The target is the Stress-response A/B barrel domain-containing protein from Pezizales.

Target sequence: MPITHLVTFRLPPPTPAPSSLDSPSPTPAELLCSDFAALQHRCVRPDGTPYILNIRGGRNCSIEGLEQRGYTHTFVVEFASTEDRDYYVNEDPAHREFVGELVRAVVGGVDGVLVVDFEEGVY

Starting nanobody, numbered sequentially along the chain: QVQLQESGGGLVQPGGSLRLSCAASGTTLGKYNIGWYRQAPGKERELVASIFIFDLESYAESVEGRFTISRDNVKNTLYLQMNSLKPEDTAMYYCRDKYYDSWGQGTQVTVSS

Predicted starting complex, target first:
């Protein structure tokens, strides 16, 4: 059964950008998000086979004015099966490295991350 | 469906050490996101230390280097070793297993001369 894995997290407010227009360096938030997206090709089974169907995400741009509890970014990861999601969570070394990076970057450590998994159409 | 019982709190002098225990029953401690929180009088509960996926340990900045979280799967118990205790560590300490959304009842730690 396919699994959709949502990861929502709190990043600190951006440091004021350099005043120079010639400063093309990505922000810490952009680097973290790029690393998250890269997991789609970096996460592989031991035989080298990629198993993540898709990763997409971005900065929170909600307009309804509902309670957001300070969450700033959401990513969506799609797995073909519970077995692939379980490998990602329990075994994958690229994911292990990224979790360390994410937890160091978010406000509040592990409490700054909200995860929800669901099967499409199961209510 | 895990019941959590903290112990090991008490009165200790600044610079002292305590080891908190959280015994779990009803089922095994969850594999993911188990930890210690504390609440000082008039303040909100704050995360002190946790064990997350991949056995990733995470610590509040105020306790890093002084506190160590660990678990013993045979005894189904979570621990917090607290060294170099300071008066600001005075709080009720709670064990939490976020997988089961379960809290213990708490154990009081008081650090005073």
């Amino acid at each position: 059964m396919p699994i959709t894995h949502l990861v929502t997290f709190r990043l600190p407010p951006p440091t004021p950008a350099p005043s120079s227009l010639d400063s093309p360096s990505p922000t810490p938030a952009e680097l973290l998000c790029s690393d998250f997206a890269a997991l789609q090709h970096r996460c592989v089974r031991p035989d080298g086979t990629p198993y993540i169907l898709n990763i997409r995400g971005g900065r929170n741009c909600s307009i309804e004015g509902l309670e957001q509890r300070g969450y700033t970014h959401t990513f969506v990861v799609e797995f073909a099966s519970t077995e692939d999601r379980d490998y990602y969570v329990n075994e994958d070394p690229a994911h292990r490295e990224f979790v360390g990076e994410l937890v160091r970057a978010v406000v509040g450590g592990v409490d700054g991350v909200l995860v929800v998994d669901f099967e499409e159409g199961v209510y | 469906q895990v019941q959590l019982q903290e112990s090991g709190g008490g009165l200790v002098q600044p610079g002292g050490s305590l080891r908190l225990s959280c015994a779990a029953s009803g089922t095994t401690l969850g594999k993911y996101n188990i930890g210690w929180y504390r609440q000082a009088p008039g303040k909100e509960r704050e995360l002190v230390a946790s064990i997350f996926i991949f056995d990733l340990e995470s610590y509040a900045e105020s306790v890093e280097g002084r506190f160590t979280i660990s678990r013993d799967n045979v005894k189904n118990t979570l621990y917090l070793q607290m060294n170099s205790l300071k008066p600001e560590d005075t709080a009720m300490y709670y064990c939490r297993d976020k997988y089961y959304d379960s809290w213990g009842q708490g154990t009081q730690v008081t650090v005073s001369s």

All structures and binding changes here come from computer predictions of each variant's interface, not from measurements.

## Mutant 1: F54W

The F54W variant is predicted to lose much of its affinity relative to the reference, meaning the best design so far, here the starting nanobody. F54, in the binder's CDR2, lies against the target's helical residues V89, N90, E91, H95, R96 and V99, and its backbone hydrogen-bonds to target R96. With tryptophan, the binder cannot be placed reliably. The larger ring system probably overfills the site.

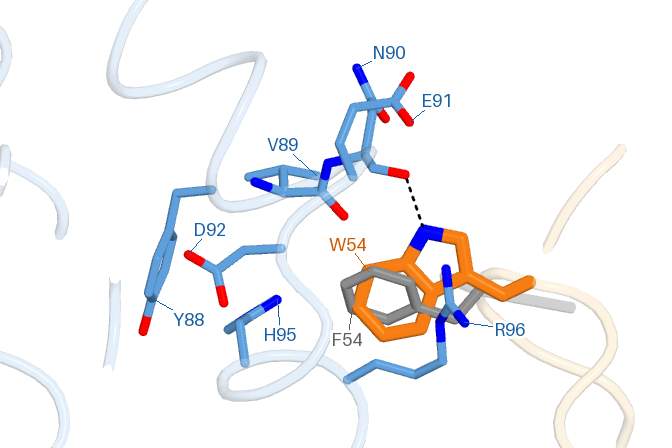
F54W near target V89, N90, H95 and R96, with the old side chain gray, the new one orange and target residues blue. Throughout, dashed lines are the polar contacts of just the one model drawn; the text goes by what most predictions agree on, which may be fewer bonds.

## Mutant 2: S50K and F52W

Under S50K and F52W, the modelled interface becomes far weaker. In the reference's CDR2, S50 grazes target V110, while F52 rests on target V99 and V110. The mutant has no dependable bound arrangement. Extra bulk or a charge beside these valines could be responsible, but the two swaps cannot be judged separately.

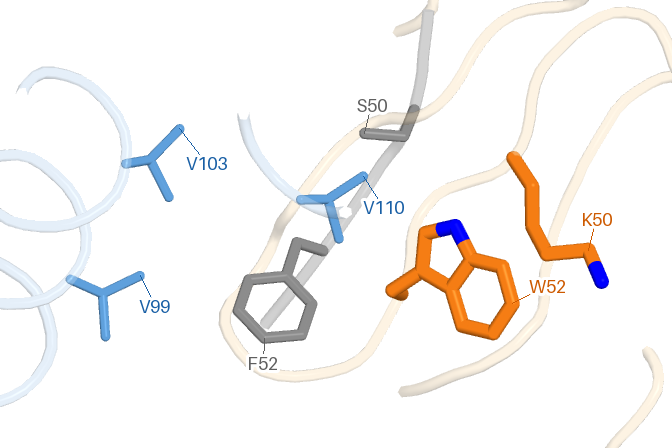
S50K and F52W with target V99, V103 and V110.

## Mutant 3: S58D

S58D against the reference: predicted binding favors the mutant. The CDR2 serine only brushes target V103, G109 and V110. Aspartate packs against them and hydrogen-bonds to the V110 backbone, plausibly because its carboxylate reaches farther than a serine hydroxyl.

Elsewhere, binder F52 gains contact with target V103, while binder F54 and L56 lose contact with target V99 and V103, respectively. Binder K31 loses its hydrogen bond to target N90. S58D is carried forward as the new reference.

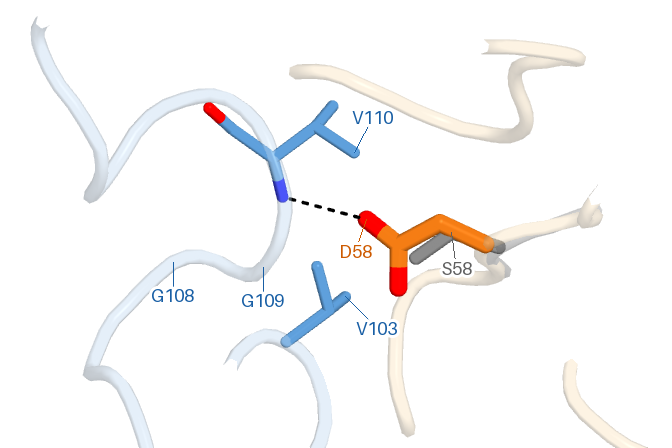
S58D with target V103, G109 and V110.

## Mutant 4: K98P

Carrying K98P, the binder forms a predicted interaction that roughly matches the reference's. K98, in CDR3, makes a salt bridge with target D111, whereas proline makes no lasting contact. The bridge may be worth little overall, as often happens when charges must shed water to pair. The reference keeps K98.

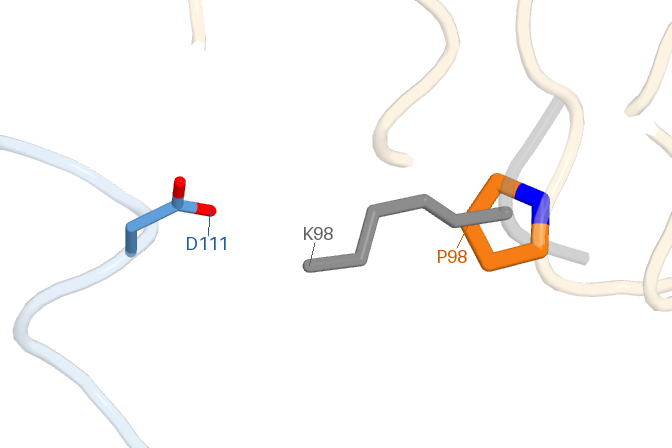
K98P with target D111.

## Mutant 5: K98Y

The K98Y variant is expected to suffer a large loss of affinity. The salt bridge to target D111 gives way to a model with no reliable placement of the binder. Since proline gives up that bridge at no clear cost, the likelier problem is accommodating tyrosine's large ring.

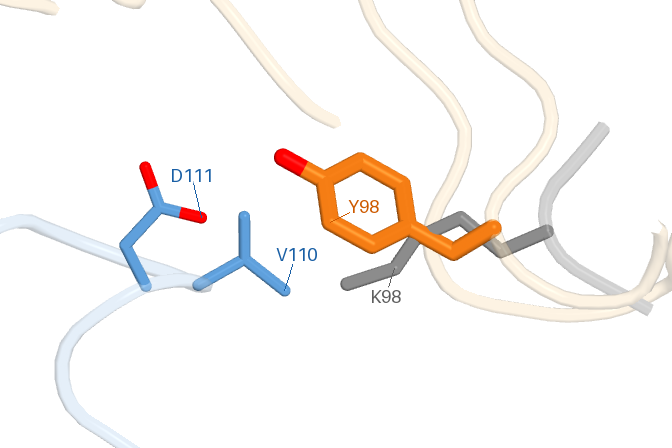
K98Y with target V110 and D111.

## Mutant 6: K31F

With K31F, the computed interface is much weaker. K31, in CDR1, makes only glancing contact with target N90, yet phenylalanine leaves the binding arrangement uncertain. So light a contact does not explain so large a change.

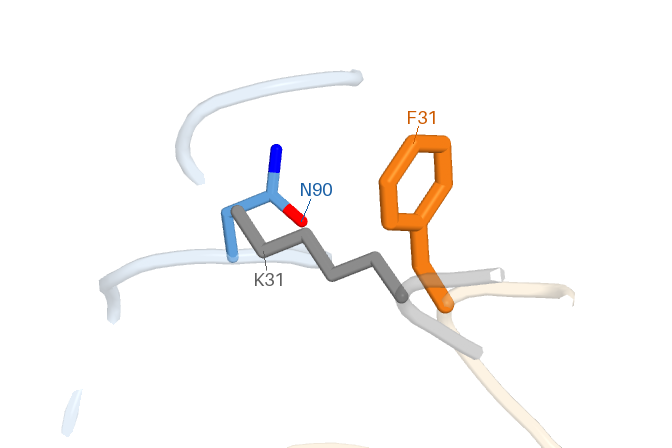
K31F with target N90.

## Mutant 7: F54A

Between F54A and the reference, the reference has a large predicted advantage. Alanine removes the ring that lies on target V89, N90, E91, H95 and R96, and no trustworthy complex emerges. Together with F54W, this suggests a site that needs filling but has little room to spare.

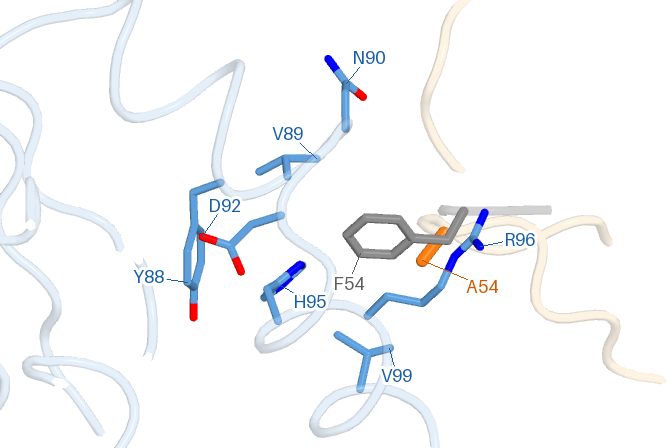
F54A with target V89, N90, H95, R96 and V99.

## Mutant 8: K31R and I53L

With K31R and I53L, the binder's predicted interaction is weaker than the reference's. Arginine skims target N90 just as lysine does. At CDR2 position 53, leucine keeps isoleucine's contact with target V99 and also reaches V89. These contacts do not account for the loss, and neither swap can be singled out.

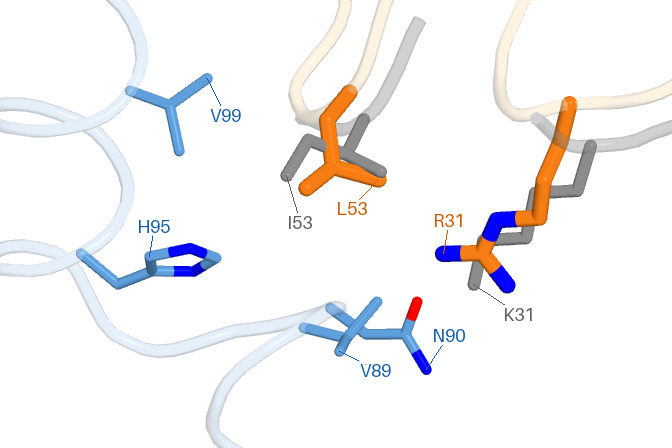
K31R and I53L with target V89, N90 and V99.

## Mutant 9: I53Y and D58E

The variant with I53Y and D58E is predicted to lose affinity heavily. In the reference, I53 sits on target V99, and D58 hydrogen-bonds to the target's V110 backbone while touching V103 and G109. The mutant cannot be positioned with confidence. Both side chains grow, so either might disturb the fit.

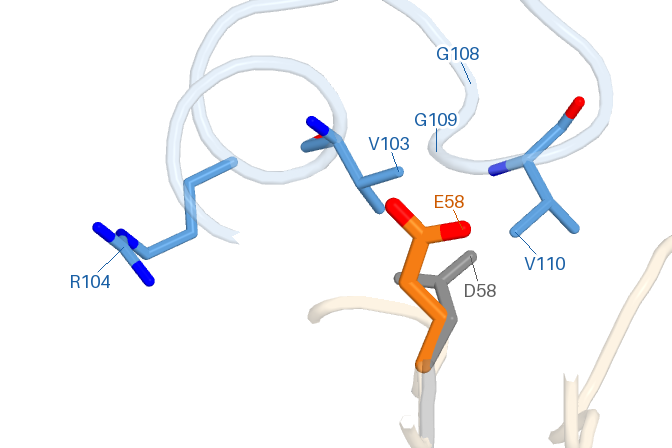
D58E, with the variant laid onto the earlier design's pose, near target V103, G109 and V110.

## Mutant 10: F54Y

Under F54Y, the modelled interface weakens sharply. Tyrosine retains most of phenylalanine's packing, though not with target E91, and adds hydrogen bonds to target H95 and the backbone of Y88 and V89. The added hydroxyl may crowd the site or cost more to bury than those bonds repay. Extra hydrogen bonds do not guarantee a better design.

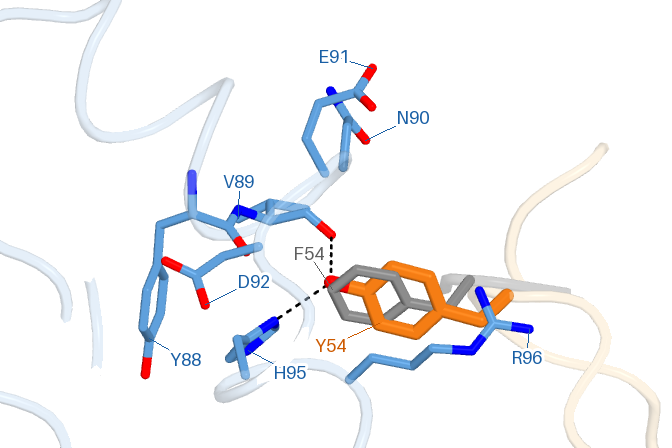
F54Y with target Y88, V89, N90, H95 and R96.

## Mutant 11: F52V and K98H

F52V with K98H against the reference: the predicted advantage goes to the mutant. Where F52 covers target V99, V103 and V110, valine touches only V110. Histidine gives up lysine's salt bridge to target D111 and also packs on V110.

The binder's own R96, in CDR3, now pairs with target D111, and binder F54 regains target V99. Binder D58 loses its contact with target G109 and its hydrogen bond to the V110 backbone. More compact side chains may let the surfaces settle differently, but this comparison cannot divide the credit. Both swaps join S58D in the new reference.

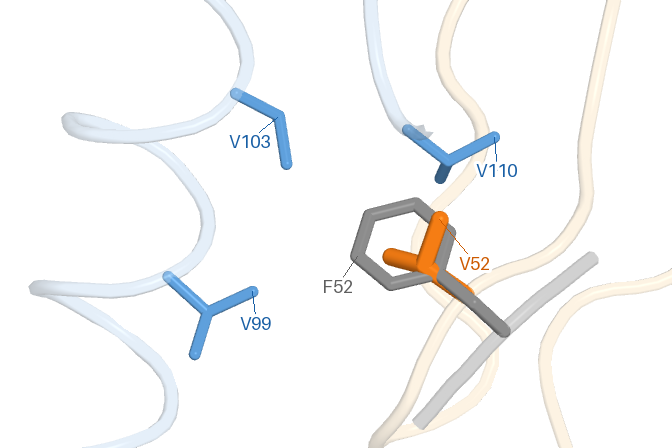
F52V with target V99, V103 and V110.

## Mutant 12: N33V

Carrying N33V, the binder forms a stronger predicted interaction than the reference does. The CDR1 asparagine hardly meets target V110, whereas valine packs against it. Binder S50 also closes onto V110 as H98 eases away. Replacing a polar amide with a small hydrocarbon probably suits this nonpolar neighbor. N33V is carried forward.

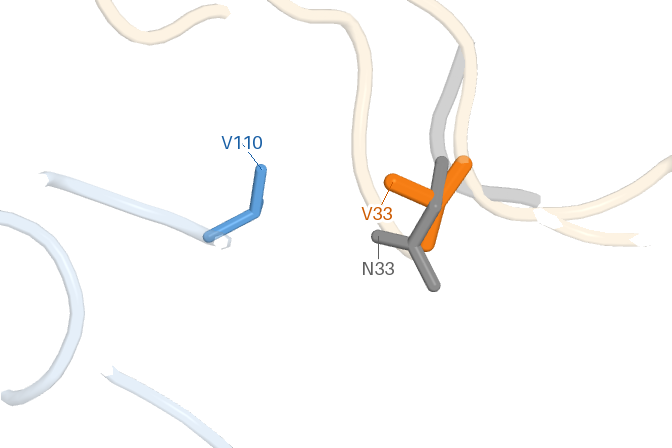
N33V with target V110.

## Mutant 13: I34V

The I34V variant loses affinity in the prediction. Neither side chain at this CDR1 position steadily touches the target, but binder Y32 loses its packing on target V89 and its hydrogen bond to N90. I34 may support the loop from behind, so that trimming it shifts Y32.

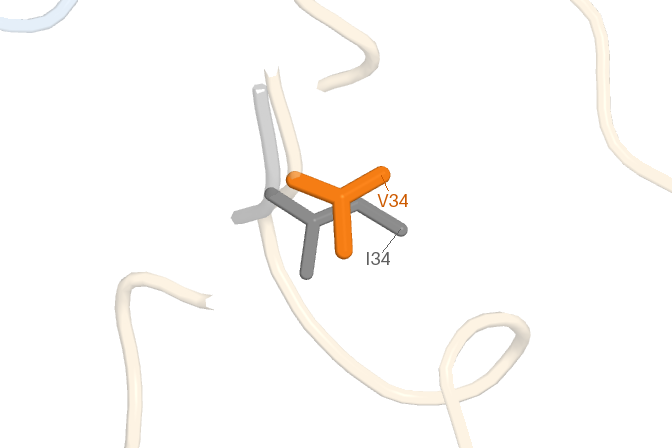
I34V, with no target residue close enough to be drawn.

## Mutant 14: I53G

Under I53G, the interface is expected to become far weaker. Glycine has no side chain to replace isoleucine's contact with target V99. Binder F54 also loses target V89 and E91, and binder S50 loses target V110, although binder L56 picks up target G100. I53 likely both packs on the target and steadies CDR2, which glycine would loosen.

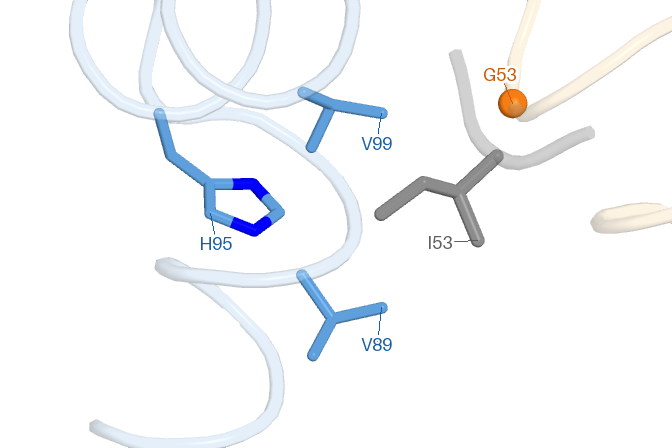
I53G with target V89, H95 and V99.

## Mutant 15: I34V and Y99K

Set against I34V with Y99K, the reference wins on predicted binding. Neither position 34 nor CDR3 position 99 makes a persistent target contact, before or after. Binder Y32 again loses its packing on target V89 and its hydrogen bond to N90, and framework residue L47 leaves target G109. The pattern resembles I34V alone, so Y99K brings no rescue, though its own effect is unclear.

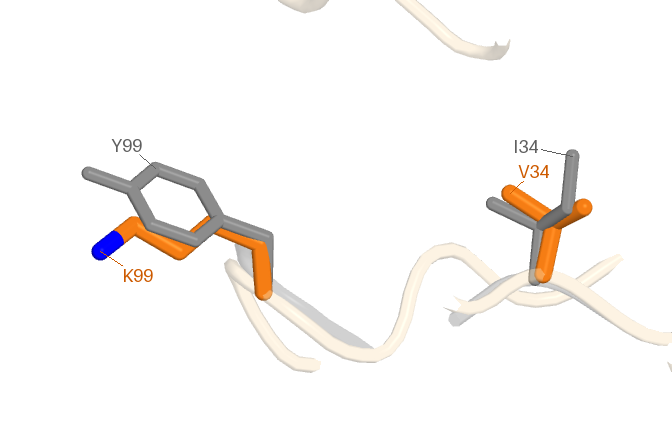
I34V and Y99K, with no target residue near enough to appear.

## Mutant 16: Y32N

With Y32N, the binder's computed interaction falls below the reference's. Tyrosine packs on target V89 and N90 and hydrogen-bonds to N90, while asparagine keeps none of these contacts. It can form hydrogen bonds but probably lacks the reach and broad surface needed here. This fits the idea that I34V acts through Y32.

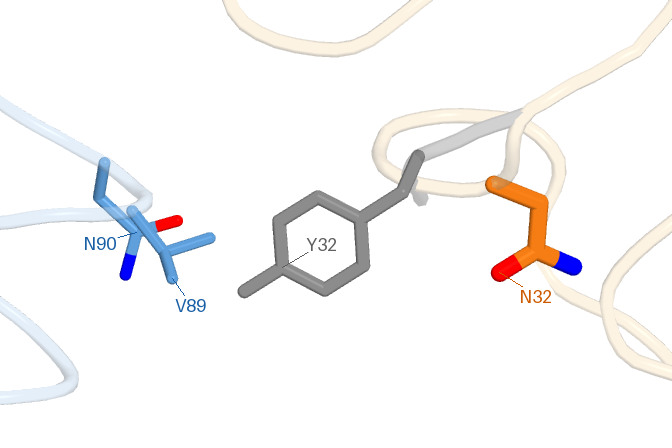
Y32N with target V89 and N90.

## Mutant 17: F54H

The F54H variant is predicted to lose affinity. Histidine still packs on target N90, E91, H95 and R96, and it hydrogen-bonds to H95 and the V89 backbone. However, it loses phenylalanine's packing on V89 and V99, while binder L47 and S50 leave target G109 and V110. As with tyrosine, polar bonds seem a poor substitute for a well-fitted nonpolar ring.

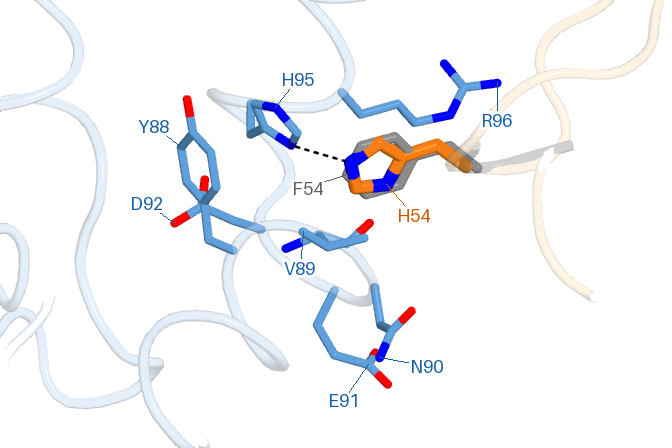
F54H with target Y88, V89, N90, H95 and R96.

## Mutant 18: H98I

Under H98I, the modelled interface becomes weaker. Histidine lightly touches target V110 and D111, and isoleucine only grazes V110. A polar ring may sit better beside the aspartate, but these faint contacts do not settle the reason.

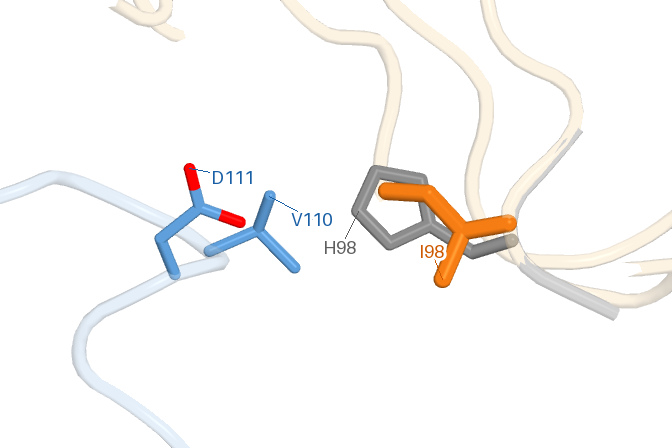
H98I with target V110 and D111.

## Mutant 19: H98K

H98K against the reference: predicted binding favors the reference. Restoring lysine replaces histidine's light contacts with a salt bridge to target D111, while binder S50 loses its packing on target V110. With binder R96 already serving D111, another positive charge may add little. This reversal isolates position 98 and favors histidine in the present background.

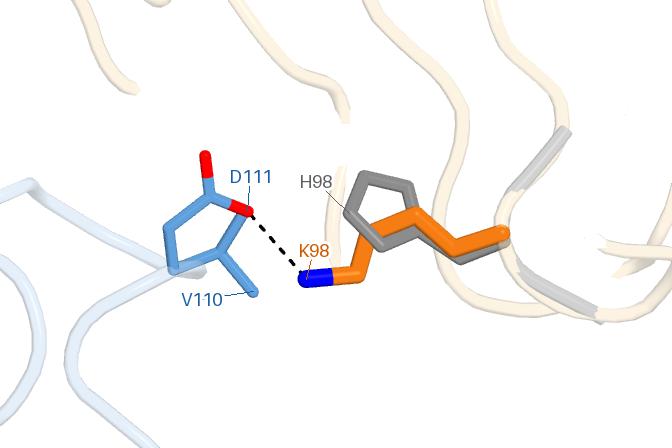
H98K with target V110 and D111.

## What the target wants

The best design overall is mutant 12, which carries N33V, F52V, S58D and K98H. Its predicted binding is far better than the starting nanobody's, and its interface is modelled with confidence.

Final sequence: QVQLQESGGGLVQPGGSLRLSCAASGTTLGKYVIGWYRQAPGKERELVASIVIFDLEDYAESVEGRFTISRDNVKNTLYLQMNSLKPEDTAMYYCRDHYYDSWGQGTQVTVSS

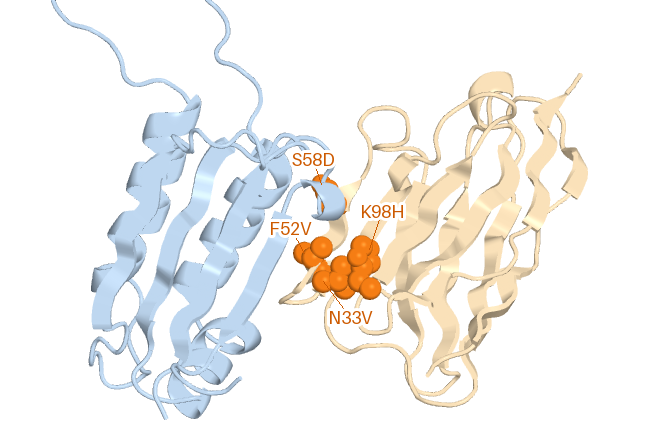
The whole final complex, with the target pale blue, the binder pale orange and side chains that differ from the start as orange spheres.

Along the target's V89 to V99 stretch, the predictions favor phenylalanine at binder position 54, where larger, smaller and more polar replacements all fare worse. They also favor I53 on target V99, and Y32 on target V89 and N90, with I34 apparently supporting it. Binder L56 adds packing on target R96 and V99.

Around target V110, the favored design has compact side chains: V33, S50 and V52, the last introduced only together with H98. Aspartate is preferred to serine at binder position 58 and rests on target V103, although its initial backbone hydrogen bond does not survive. Target D111 takes a salt bridge from binder R96 and a hydrogen bond from framework Y37, with binder H98 nearby and L47 on neighboring target G109.

The predictions argue against phenylalanine at binder position 31, against tyrosine, isoleucine or a return to lysine at 98, and against enlarging 50 and 52, or 53 and 58, together. They also discourage trimming 32, 34 or 53. Overall, they favor close nonpolar fit over simply adding hydrogen bonds or salt bridges.